We start with a nanobody that sits against a bacterial EthD domain-containing protein, holding it with CDR2, CDR3 and one face of its framework. Every effect described here is computed from a predicted structure, and neither structures nor outcomes are measured.

Here is the target: MRRRSFWIARIGVCEPAELDRFWLQHYCPEVIAVEASRYPSTQGIAATLGDQSEVLPVPIPLDCTDGFNEAYFGRPEMLLNPEARRACSAWAFVDDAAIQRFENDLSRDIKFGRWDERFGHFRTEPLFLGSLKLIVGR

And here is the starting binder: EVQLVESGGGVVQPGRSLRLSCAASGFTFSSYSMHWVRQAPGKGLEWIGNINPGGIANYNPSLKSLVTISRDDSTNTLYLQMNSLRAEDTAIYYCARISYKPGEESYWGKGTLVTVSS

This is the structural model for those sequences.
Amino acid sequence: MRRRSFWIARIGVCEPAELDRFWLQHYCPEVIAVEASRYPSTQGIAATLGDQSEVLPVPIPLDCTDGFNEAYFGRPEMLLNPEARRACSAWAFVDDAAIQRFENDLSRDIKFGRWDERFGHFRTEPLFLGSLKLIVGR
Amino acid sequence: EVQLVESGGGVVQPGRSLRLSCAASGFTFSSYSMHWVRQAPGKGLEWIGNINPGGIANYNPSLKSLVTISRDDSTNTLYLQMNSLRAEDTAIYYCARISYKPGEESYWGKGTLVTVSS
């Protein structure tokens, strides 16, 4: 690490233990499992950066323009769009059969109001505290 | 190379207002969401808010009535307006380009110190 008046090592990660709290777990646990396998815990990463590292939970705005699964917490229709899923690299490791099931189940639940009955409050939430953390080393 | 340089910090009296600036270079500023984050002495990092490329800002609910984030894409400048400052607003204020994609690098400035003191 370079020595400065402030050391800056900033790594955005999803906390693996929190990923299954997102409504996507109910429709595609496979993609959640892929995402969860990509990183050690945020505490484990922070320990590697030293005793002065910090973890910042980063709220995700409803209008987030970055392409990752939790960006669509209030816009479930976006995850039915293959182009949006392509920006979320974990989907590349999910079998086509699981993707087809996901699309069928989610589209049906949106059409018949089940998604909105259970999760529709997210459509107007300005911020979502999901699994995203920024780990900052000093 | 991405550079973010905060300015406008200093000592201010409680109840006063202060506007911080962040000069951005080395990237297409108008295409990125920009963030303000602060750290009070002895405390952890606190997210203040962001502003998207279209100019829509989102705020930490605990700070929403006290701060306004704006951007000027013609000058590549991010702003933080703070009103009714309190001693607890004493902190180093950082401008950041935070990536929401896991594993992607985020960029931060060195920060500007704001001290609220009579």

Numbering runs sequentially along each chain, without an antibody scheme. In the binder's framework, V37 and L45 lean on target L56, W47 covers target P59 and L127, and Q39 hydrogen-bonds to target E54 and R138. In CDR2, N52 and N58 both hydrogen-bond to target D63. In CDR3, Y100 rests in a largely hydrophobic patch, while G103 pairs its backbone with that of target G12. All swaps are in the binder, and each trial is compared with the baseline, the best design so far.

After K101→L + P102→L + S106→D, our first trial, the predicted affinity is much lower. Beforehand, these CDR3 residues make modest contacts: K101 grazes target G12, P102 rests on target Y39, and S106 brushes target R10 and L134. The variant cannot be placed reliably on the target. It gives up a positive charge and a rigid proline and adds a negative charge, so we cannot single out a cause.

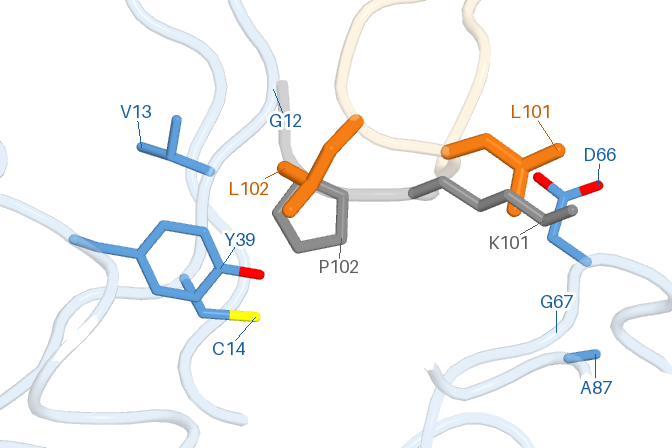
Binder swaps K101→L and P102→L near target G12, Y39 and D66, with old side chains gray, new ones orange and target residues blue. These views use one predicted model apiece and draw its polar contacts as dashes; a bond that most other predictions lack is treated as absent in the text.

Against the baseline, the N52→I variant loses on predicted affinity. In CDR2, N52 hydrogen-bonds to both the side chain and the backbone of target D63. Isoleucine's side chain can do neither, which may be why no dependable binding mode emerges.

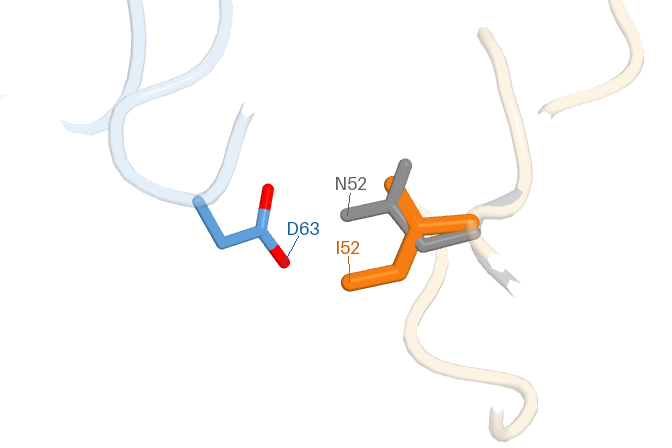
N52→I beside target D63, overlaid on the baseline's pose.

If N52→L is introduced instead, the predicted verdict is severe impairment. Again the amide that bonds to target D63 is gone, and again the binder's placement is uncertain. Two differently branched hydrocarbons both fall short, which suggests that this spot needs a polar partner for the aspartate.

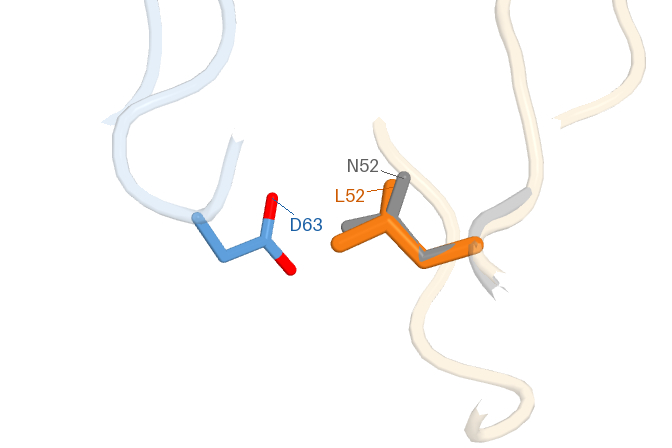
N52→L beside target D63, overlaid on the baseline's pose.

Once Y100→I is introduced, the modelled interaction weakens. The CDR3 tyrosine lies against target V58, C64, D66, F68 and L132. Isoleucine is shorter and branches next to the backbone, so it may fit that patch poorly, though we have no trustworthy pose to check.

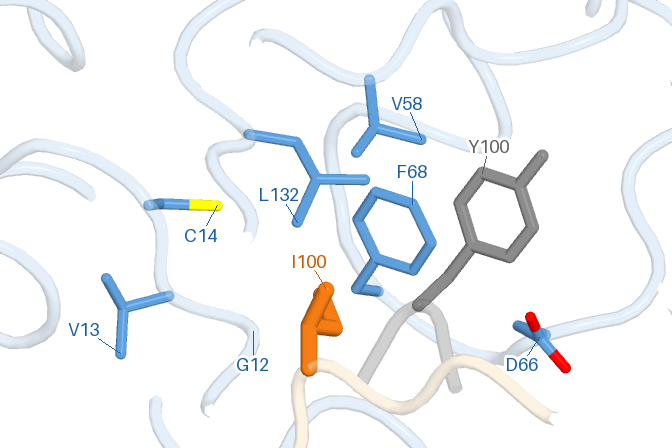
Y100→I among target V58, C64, D66, F68 and L132.

For S99→Q, the model expects binding to rise. This CDR3 serine has no lasting contact, and glutamine only just reaches target D66. Nearby, however, binder K101 gains hydrogen bonds from its backbone to target D66 and from its side chain to the backbone of target A87. Binder N58 trades its bond to target D63 for contact with target L127, while binder P61 leaves that leucine and binder P102 leaves target Y39. The benefit may be indirect, through a resettled loop. Q99 joins the baseline.

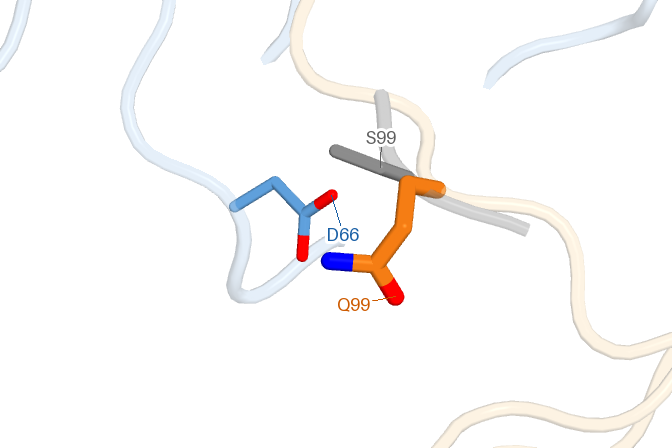
S99→Q next to target D66.

After Y107→D, the predicted affinity is higher. Neither residue holds a steady contact from this position at the end of CDR3, although binder P102 returns to target Y39. A negative charge might suit the target's arginine-rich N-terminal stretch, but the contacts do not explain the gain. We carry D107 forward.

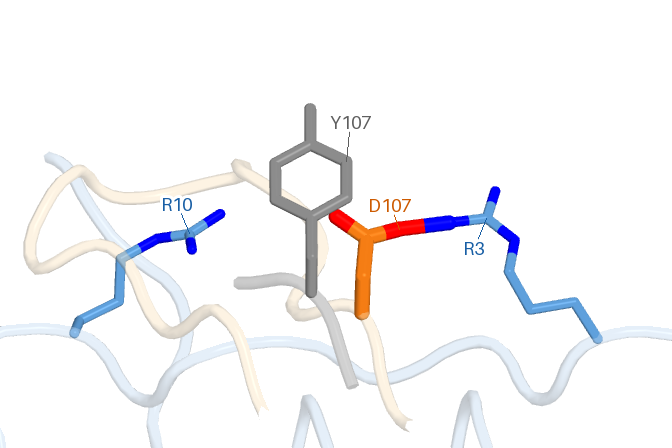
Y107→D with target R3 and R10.

Against that baseline, the N58→I variant loses heavily on predicted affinity. At this stage N58, in CDR2, lies against target L127, so a hydrophobic replacement looks plausible. Yet the variant has no well-defined pose. Perhaps a branched, nonpolar side chain fits badly so close to target D63.

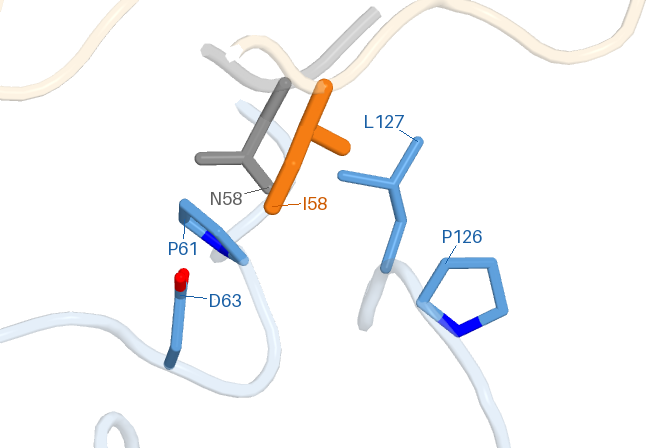
N58→I with target P61, D63, P126 and L127.

If P102→D is introduced, binding is expected to suffer. The aspartate keeps proline's contact with target Y39 and even adds a salt bridge to target R38, but the binder shifts on the target. Proline's ring may hold CDR3 in a shape that is worth more than the new charge pair.

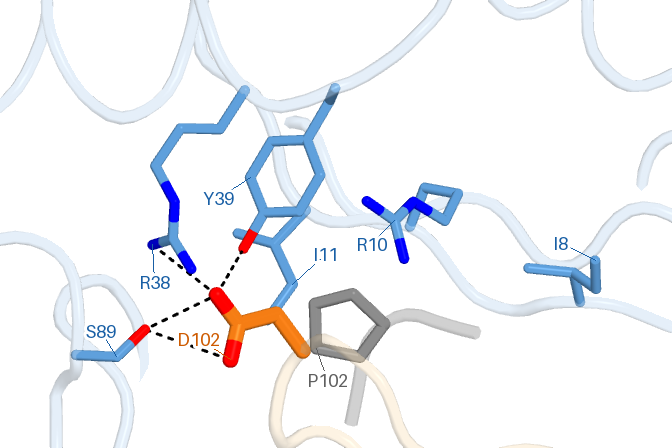
P102→D with target R10, R38 and Y39.

Once Y100→L is introduced, the predicted interaction strengthens. Leucine keeps tyrosine's contacts with target V58, C64, F68 and L132, adds target P61, and now meets target D66 through a backbone hydrogen bond. Next door, binder K101 settles against target G67. So the patch does not seem to need an aromatic ring. Recall that isoleucine lost here, admittedly on an earlier baseline: where the side chain branches probably matters. L100 stays.

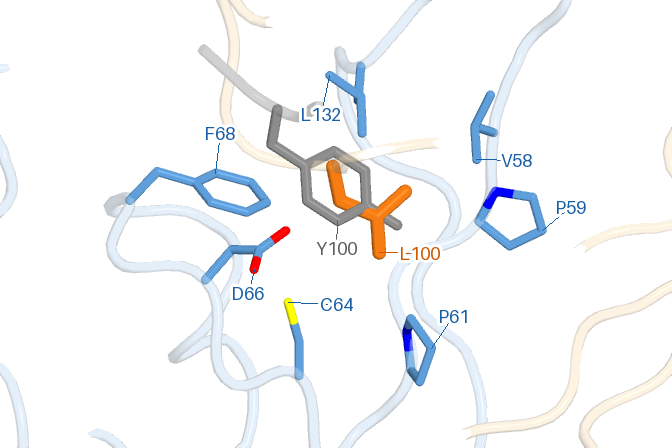
Y100→L among target V58, P61, C64, D66, F68 and L132.

For N58→D + E105→Q + S106→G, the model expects binding to fall sharply. D58 still touches target L127, but it brings a negative charge close to target D63. In CDR3, Q105 grazes target R10 and loses glutamate's faint touch on target I11, while G106 keeps serine's backbone bonds to target R10. Charge repulsion is a plausible cause, though glycine may also loosen the loop, and this trial cannot separate the swaps.

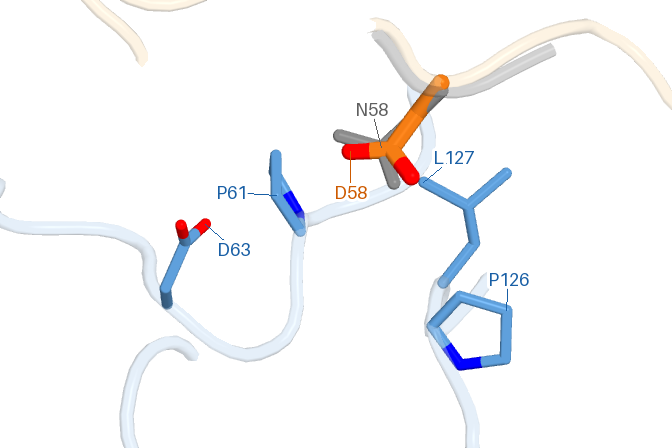
N58→D with target P61, D63, P126 and L127.

After N58→Y + E104→S + E105→L, the computed affinity is higher. Where asparagine touches only target L127, tyrosine spreads over target P61, D63, P126 and L127 and hydrogen-bonds to that aspartate. In CDR3, S104 preserves glutamate's backbone pairing with target G12, and L105 turns a glancing touch on target I11 into proper hydrophobic packing. Binder L45 does lose target V136. We cannot divide the credit, and all three swaps enter the baseline.

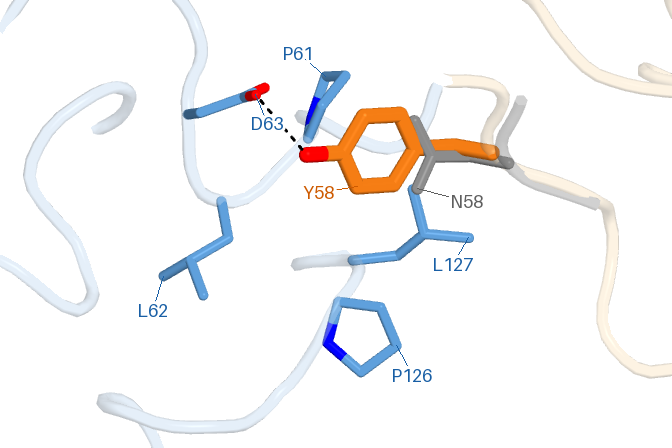
N58→Y with target P61, L62, D63, P126 and L127.

Against the new baseline, the N50→S + Y58→W + S104→V variant loses on predicted affinity by a wide margin. In CDR2, S50 gives up asparagine's light touch on target P61, and W58 covers the same residues as tyrosine but lacks the hydrogen bond to target D63. In CDR3, V104 loses the backbone pairing with target G12 and merely skims that strand. Any of these losses could contribute.

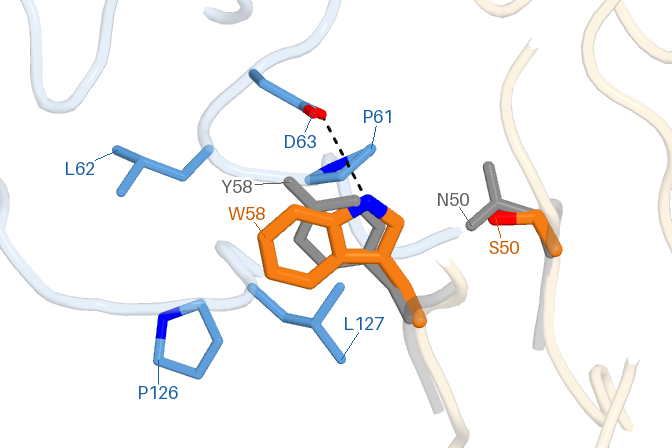
Y58→W and N50→S with target P61, D63, P126 and L127.

If Y58→F is introduced, the prediction is impaired binding. This is a clean comparison, because only the hydroxyl goes. The ring still lies on target P61, D63, P126 and L127, but the hydrogen bond to the aspartate disappears, suggesting that it adds something beyond the packing.

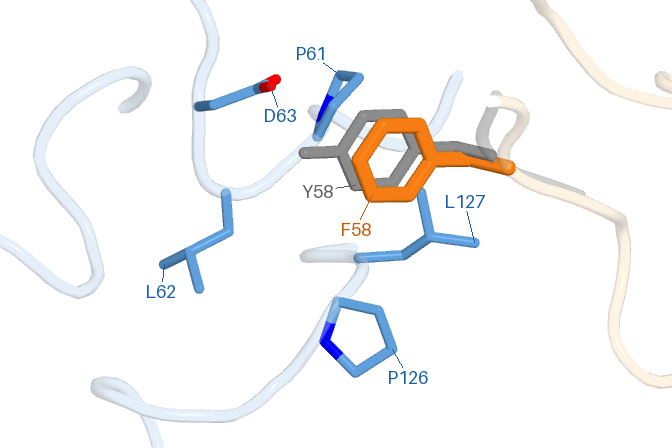
Y58→F with target P61, D63, P126 and L127.

Once K101→S is introduced, the modelled interaction weakens. The CDR3 lysine lies along target G67, reaches the backbone of target A87, and bonds through its own backbone to target D66. Serine manages only passing contacts, and neighbouring binder L100 slips off target P61. Lysine's length and its hydrogen-bonding tip both seem useful.

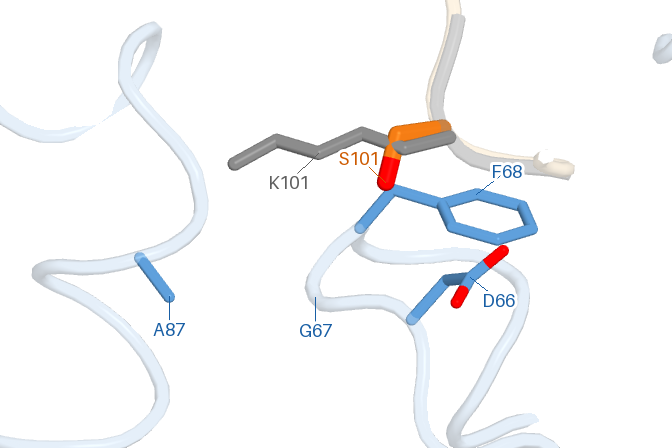
K101→S with target D66, G67, F68 and A87.

For P102→Q, the model expects binding to fall steeply. By now the proline nestles against target V13, C14 and F68. Glutamine keeps target V13, touches target Y39 and bonds to the backbone of target C14, but it leaves target F68, and binder L100 loses target P61 and C64. As with aspartate, a new polar contact apparently cannot make up for losing the ring.

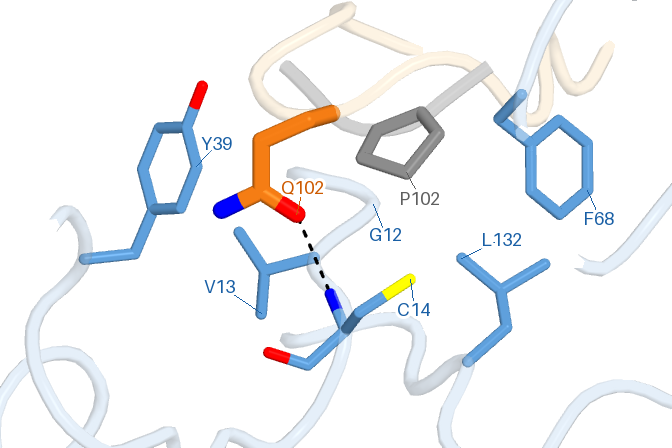
P102→Q with target V13, C14, Y39 and F68.

After Y58→W on its own, the predicted affinity is lower. This time tryptophan keeps both tyrosine's packing partners and the hydrogen bond to target D63, so the contacts leave the drop unexplained. The larger ring may simply fit less comfortably.

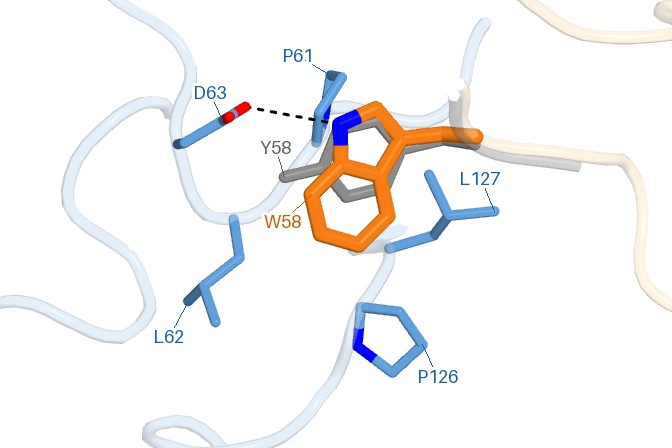
Y58→W with target P61, D63, P126 and L127.

Against the baseline, the I56→F + Y58→N + S106→R variant loses badly on predicted affinity. In CDR2, F56 presses on target D63, which isoleucine only grazes, while N58 keeps a hydrogen bond there but gives up target P126 and L127. In CDR3, R106 lies against target R10 and L134 but loses serine's backbone-to-backbone pairing with the former. Binder S104 also loses its bond to target G12, and binder L105 its packing on target I11. Both loops are disturbed, so no one swap takes the blame.

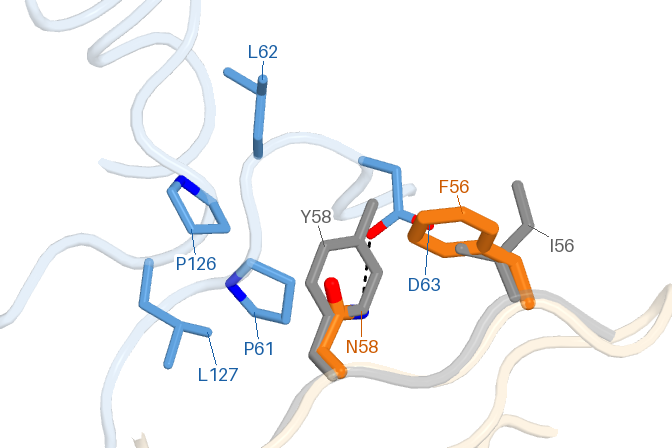
Y58→N and I56→F with target P61, D63, P126 and L127.

The best design in the series therefore carries S99→Q + Y107→D + Y100→L + N58→Y + E104→S + E105→L. It is predicted to bind far better than the start, and its interface is modelled with confidence.

Here is its sequence: EVQLVESGGGVVQPGRSLRLSCAASGFTFSSYSMHWVRQAPGKGLEWIGNINPGGIAYYNPSLKSLVTISRDDSTNTLYLQMNSLRAEDTAIYYCARIQLKPGSLSDWGKGTLVTVSS

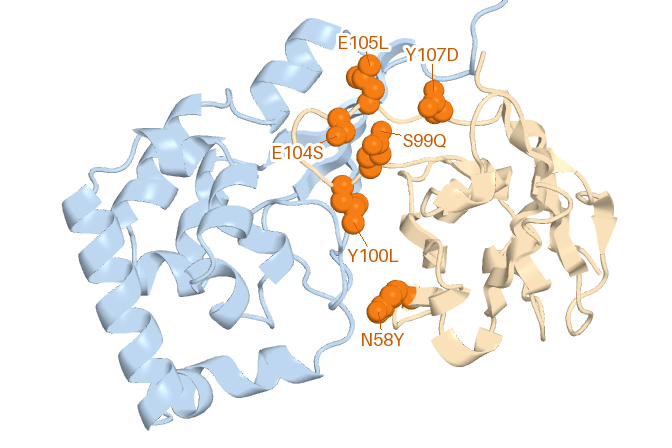
The whole final complex, with the target pale blue, the binder pale orange and the side chains that differ from the start as orange spheres.

So what does this target want from a binder? In CDR2, the predictions favor hydrogen-bond donors facing target D63: asparagine at binder position 52, and tyrosine at 58, whose ring also covers target P61, P126 and L127. In CDR3, they favor leucine at 100 for the hydrophobic patch around target F68, a long lysine at 101 and proline at 102. They also prefer glutamine at 99 and aspartate at 107, although neither makes much direct contact.

Binder residues 103 to 106 run along the target strand from R10 to G12, held mostly by backbone hydrogen bonds. Serine at 104 and leucine at 105 fit that arrangement, though neither is tested alone. Binder framework residues V37, Q39, L45, W47 and W108 supply a broad, mostly hydrophobic footing that no trial varies.

The predictions argue against aliphatic side chains at binder positions 52 and 58, against phenylalanine, tryptophan and probably a negative charge at 58, and against isoleucine at 100 or a short serine at 101. They also discourage trading the proline at 102, or the backbone pairing along the strand, for an extra side-chain contact.